# Fitting a minibinder to a peptidase C39 domain

How can a small protein hold on to a surface that mixes oily side chains, charged groups and exposed backbone? Covering oily patches helps, but any polar group taken out of water needs a new partner. That is the problem posed by this target, a peptidase C39 domain-containing protein from Pseudomonadota.

Target sequence: MRRHQVVIQEFDISCAAAALATLLTYQHGDPVTEREIALGLIDRPEYIENPALIRLRQGFSLLDLKRFVDGRGYEGIGFGQLTYDDLFERAPIIVPLDLHGFRHFVIFRGELGGSVLLADPAYGNRTMSRERFERAWIDFPRIGRVGFVVERRDGLIPPNRLEPTLAEFLVLR

Starting binder, 80 residues: MLSARMDPNGYIVFSDSDGNRMTFDPENDEVVEASGVDPDKIEKFAAFLFIFENGADSDDEDEFDETLRRFRRALAKRLR

In silico complex, binder last:
């Protein structure tokens, strides 16, 4: 259950690509790997001309992810000034966490009774208390808390295999 | 709430809940369209672009100032 329907990152700098692969594969039913996304991003002029730029940025940005999904026929949407309650309306949504100095992207999948369910590219599916989640959810100066979603442009409802189940909240502790 | 979308032309459309909206061409550093936004109020859109372009890293001293200058120059050019 911990690794069910979540892409686990192969490298420390690829958590954003792994999170996006999880959304496209399991929210949208569009099978794509972390590697396919990373290669598509590297094949851009700025990375072709300066491959070290990925290491200088310590990975891929949310704008990189947006450019990838927009080119694949989706609409990537970044949000700022989000509240915790906004997450319910927008789940599944990629959010940046800081866990004791380790910053990475995870997917907020849902919440039940003060317990948050995440798809974490570094760990797998996990729960944590709302209080711990809100402490970890990075609050950027001037723009507050941010998140990133992928919407379909074709008007169809995604098959969304990332909807939480009750069993996940009971088992994933 | 703030949002950023990309239109089919590759322009970034920033909007907020107060009805401010700005369409920005990141390849040419040009404001394509603006509604309800003036130079004094674009700092949050510039911060948004900066975070999205550079991730969560905190090297925002010089790079944020450069992003803000890009936006201010582009907006001033359009508004004269």

All structures and binding effects described here are computer predictions, not measurements. The starting binder has no reliably predicted position on the target. Each mutant is built on the best design so far, the current lead, and compared with it.

## The binder's loop and first strand

What does A56L do in the binder's loop?

Result: The mutant ranks better and becomes the current lead. The binder now docks, with Leu56 against the target's Pro96, Arg103, His104 and Phe105 and its backbone hydrogen-bonded to Arg103. Leucine probably supplies a nonpolar anchor that alanine is too short to provide.

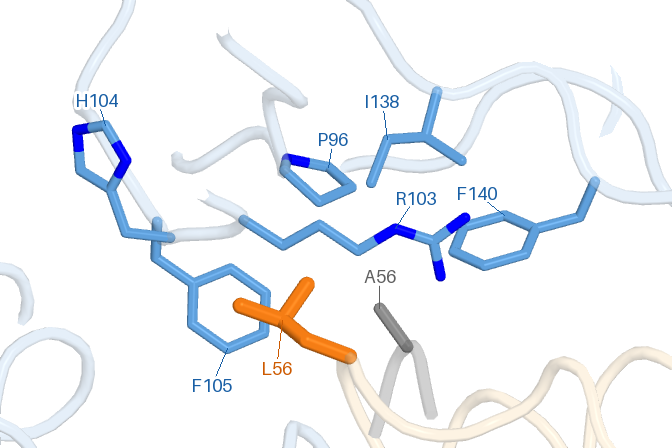
A56L beside the target's Pro96, Arg103, His104 and Phe105, with the old side chain gray, the new one orange and target residues blue. These views use one predicted model apiece and draw its polar contacts as dashes; the description keeps to bonds found in a majority of the models.

How does M6V fare in the first strand?

Result: It is inferior by the score and is dropped. Both methionine and valine rest on the target's Lys66, so the contacts alone do not explain the loss.

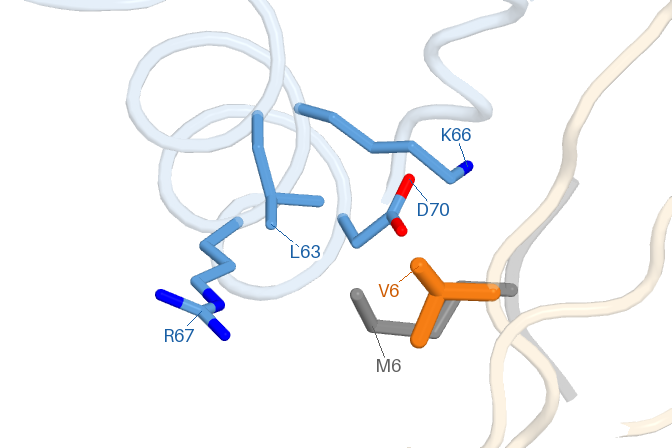
M6V with the target's Leu63, Lys66, Arg67 and Asp70.

What follows from L2W, near the start of that strand?

Result: The mutant ranks far worse, and the lead stands. Leu2 pairs its backbone with the target's Gly80 and nestles against Gly80, Gln81 and Ile143. With tryptophan, no dependable docking remains, perhaps because the large ring cannot fit where the backbones meet.

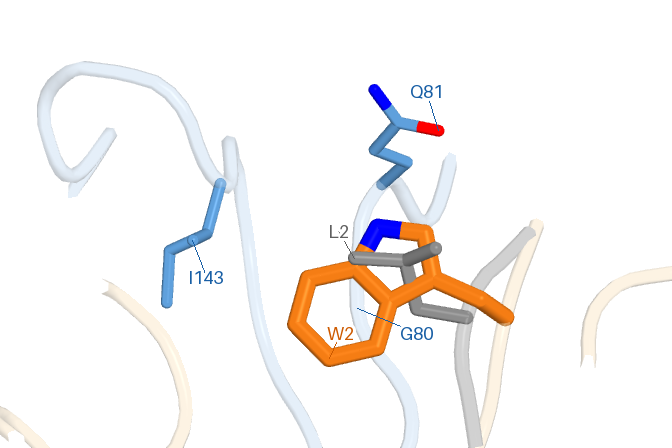
L2W with the target's Gly80, Gln81 and Ile143.

And R5L, in the same strand?

Result: This edit ranks worse and is discarded. Arg5 forms a salt bridge with the target's Glu75 and lies against Ile77. Leucine only grazes these residues and Lys66, so losing both charge and reach is the likely cost.

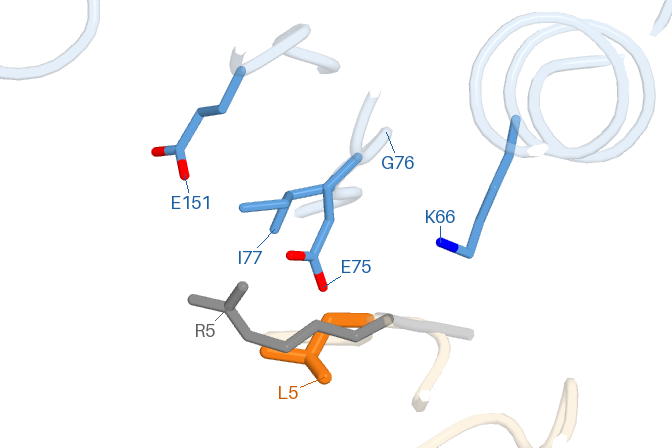
R5L with the target's Lys66, Glu75 and Ile77.

## The first helix and neighboring contacts

What happens with F52L in the binder's first helix?

Result: The rank is about the same, so Phe52 stays. Its ring contacts the target's Leu62, Leu63, Lys66, Gly78 and Phe148, and its backbone hydrogen-bonds to Ser61, Leu62 and Leu63. Leucine keeps the Leu62 packing and the bonds to Ser61 and Leu63, which may be enough.

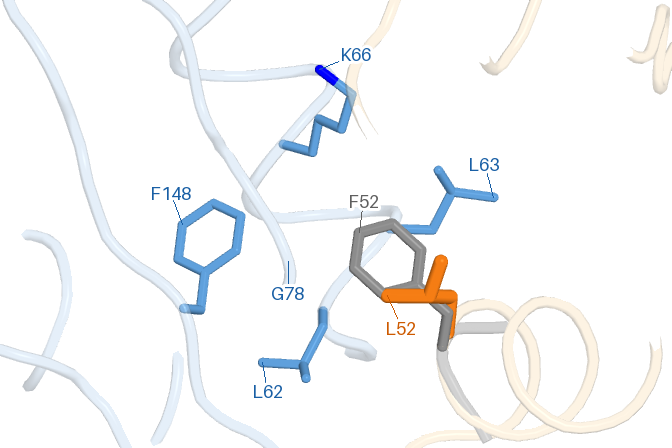
F52L with the target's Leu62, Leu63, Lys66, Gly78 and Phe148.

How does the loop respond to D57Y?

Result: The mutant is level by the score and is not kept. The binder's Asp57 merely brushes the target's Leu56, Arg57 and Gln58. Tyrosine leans on Gln58 and Arg103 and hydrogen-bonds to the backbone of Gly101 and Arg103. Added contacts do not guarantee a better rank.

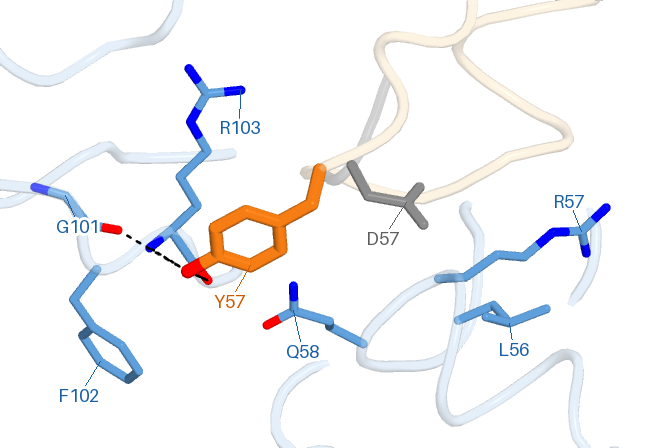
D57Y with the target's Gln58, Gly101 and Arg103.

Back in the first strand, what about L2R?

Result: It is far inferior by the score and is rejected. The predicted docking again dissolves, taking with it Leu2's contacts to the target's Gly80, Gln81 and Ile143. Arginine and tryptophan differ chemically but both exceed leucine in size, suggesting that this spot needs a compact nonpolar group.

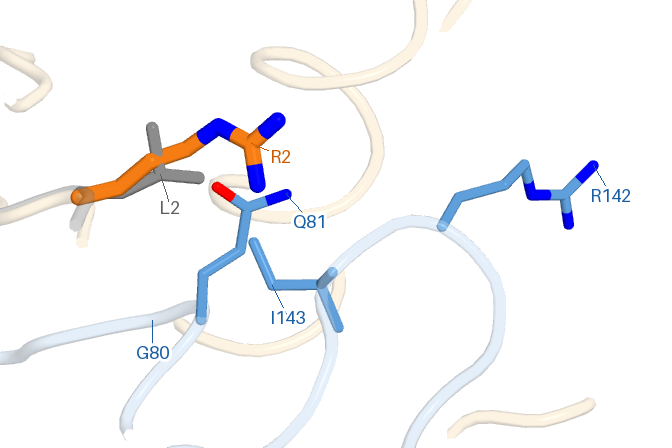
L2R with the target's Gly80, Gln81, Arg142 and Ile143.

What does I51L do in the first helix?

Result: The ranking hardly moves, and Ile51 remains. Isoleucine sits against the target's Phe140, while leucine also reaches Ile143 and Val146. This oily patch appears to accept either shape.

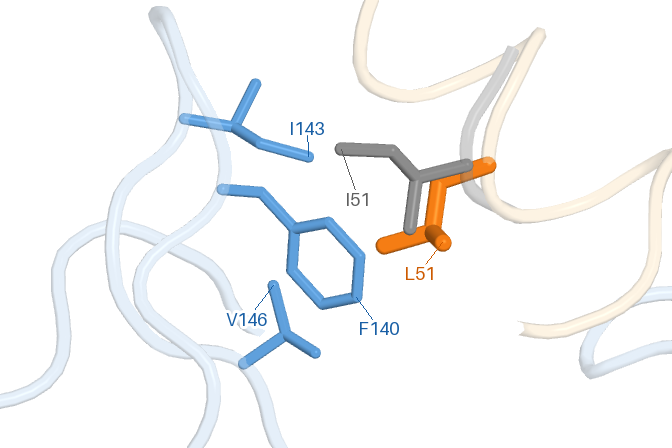
I51L with the target's Phe140, Ile143 and Val146.

How does L56F compare in the loop?

Result: It ranks about equally, so the lead keeps Leu56. Phenylalanine preserves leucine's contacts and backbone hydrogen bond, and extends to the target's Ile138 and Phe140. Once a sizable nonpolar group fills this site, further bulk seems to add little.

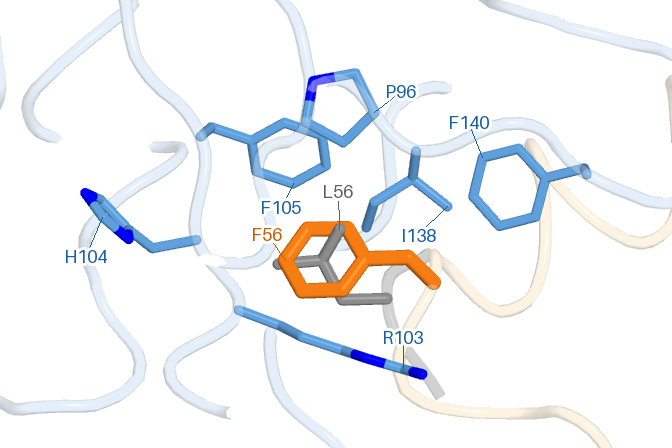
L56F with the target's Pro96, Arg103, His104, Phe105, Ile138 and Phe140.

What comes of A4L in the first strand?

Result: The mutant ranks far better and becomes the current lead. Ala4 offers only a backbone hydrogen bond to the target's Gly78. Leucine retains it and adds packing against Lys66, while the binder's Phe48 gains contact with Gly80. Lysine has a hydrocarbon stem beneath its charge, and covering that stem may steady the paired strands.

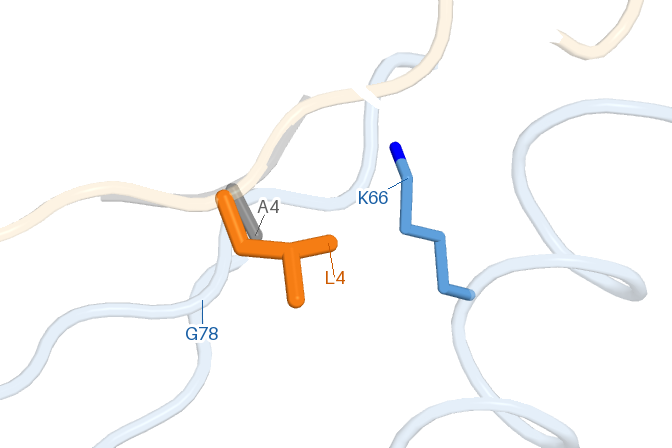
A4L with the target's Lys66 and Gly78.

## In and around the two helices

How does E53Y fare in the first helix?

Result: It ranks worse and is set aside. Both side chains touch the target's Leu63, and the mutant adds a backbone hydrogen bond to Ser61, so the contacts leave the decline unexplained. Losing a negative charge near the target's arginines is one possibility.

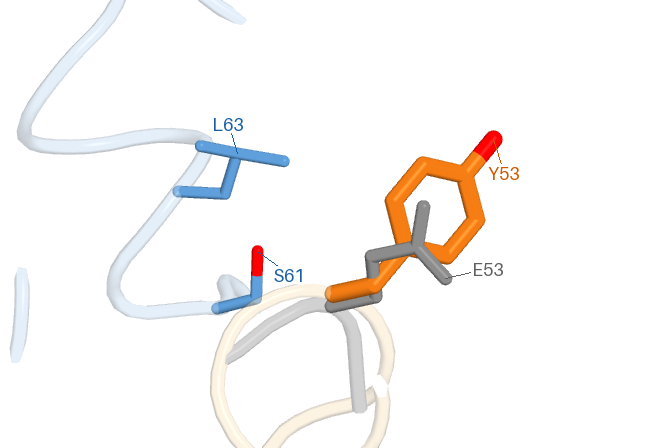
E53Y with the target's Ser61 and Leu63.

What if S35V in the fourth strand, N54G in the loop and L68V in the second helix come together?

Result: The mutant is superior by the score, and all three edits enter the current lead. Binder positions 35 and 68 make no lasting target contact before or after. Asn54 skims the target's Arg57 and Ser61, and glycine skims only Ser61.

Elsewhere, the binder's Phe52 gains the target's Val146, while its Glu43 and Ala47 lose Arg142 and its Phe48 loses Gly80. The binder may be settling differently, but no single edit can take the credit.

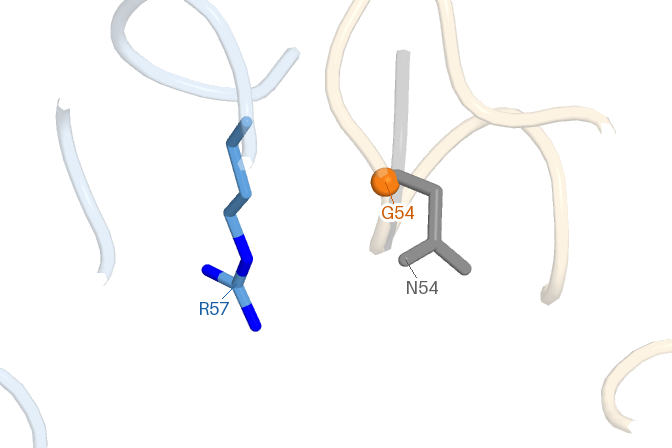
N54G with the target's Arg57.

What does E53D do in the first helix?

Result: The rank is essentially unchanged, and Glu53 is retained. Aspartate still touches the target's Leu63 and adds a backbone hydrogen bond to Arg57. Alongside the tyrosine mutant, this suggests that an acidic residue of either length suits the position.

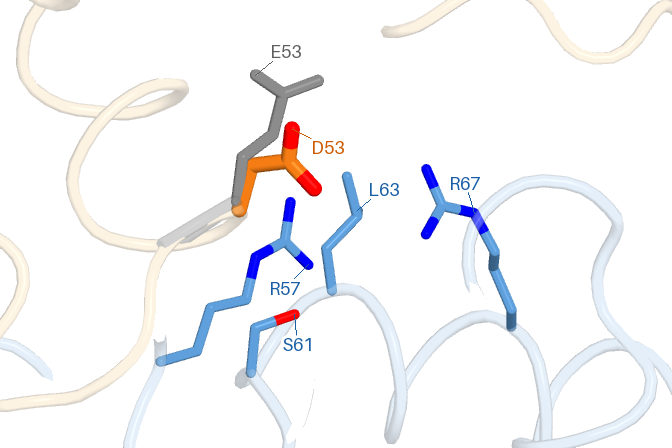
E53D with the target's Arg57, Ser61, Leu63 and Arg67.

What about F64M in the second helix?

Result: This mutant ranks better and takes over as the current lead. Phenylalanine meets the target's Arg142, whereas methionine lies against both Pro141 and Arg142. The binder's Asp59 also gains a salt bridge with Arg103 and contact with Phe140, and its Phe48 returns to Gly80. A flexible side chain may let the helix sit more snugly on this target loop.

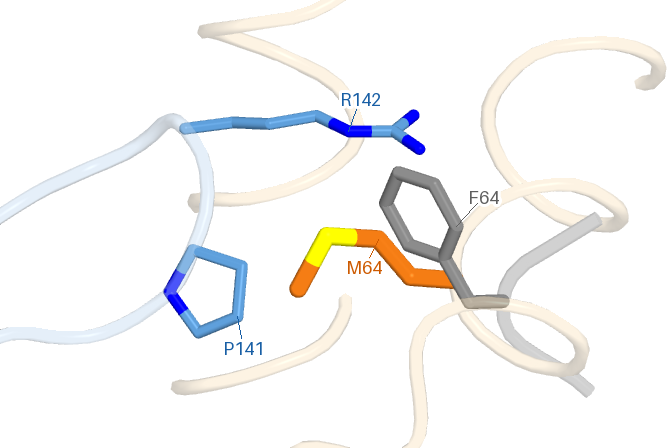
F64M with the target's Pro141 and Arg142.

How does F48H compare in the first helix?

Result: The two are comparable by the score, so Phe48 stays. Phenylalanine covers the target's Gly78, Phe79, Gly80 and Ile143. The smaller, more polar histidine keeps only Phe79 and Ile143, though the binder's Ile51 picks up Ile143, possibly compensating.

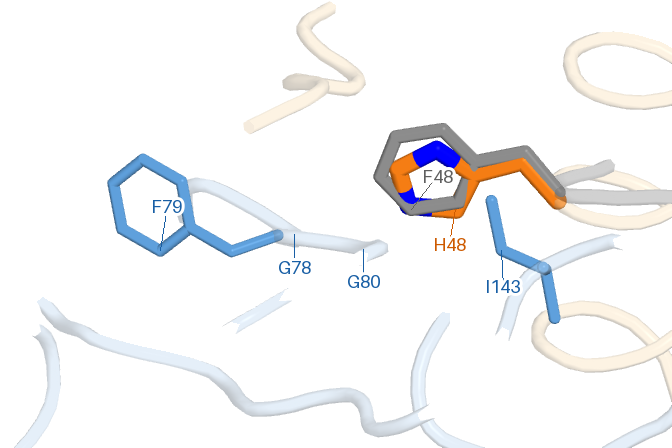
F48H with the target's Gly78, Phe79, Gly80 and Ile143.

## What the target wants

The best design carries A4L, S35V, N54G, A56L, F64M and L68V. It ranks far better than the start, and its interface is predicted with confidence.

Final binder: MLSLRMDPNGYIVFSDSDGNRMTFDPENDEVVEAVGVDPDKIEKFAAFLFIFEGGLDSDDEDEMDETVRRFRRALAKRLR

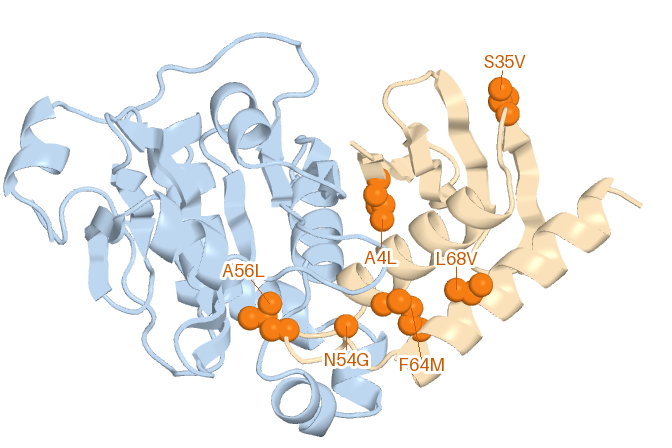
The final complex, with the target pale blue, the binder pale orange and side chains that differ from the start as orange spheres.

The predictions favor a binder strand that pairs with the target's Gly78 and Gly80. Along it, they favor leucine at position 2 by Ile143, leucine at 4 against Lys66, arginine at 5 facing Glu75, and methionine over valine at 6.

They also favor leucine or phenylalanine at binder position 56, against the target's Arg103, His104 and Phe105, and methionine at 64 against Pro141 and Arg142. The first helix contributes nonpolar packing and backbone hydrogen bonds, tolerating histidine at 48 and leucine at 51 or 52. In the final model, acidic binder residues meet target arginines: Asp59 pairs with Arg103, and Glu61 and Asp65 with Arg142, though none is tested by an edit.

Above all, the predictions argue against tryptophan or arginine at binder position 2. They also discourage giving up the Arg5 salt bridge, placing tyrosine at 53, or leaving positions 4 and 56 as small as alanine.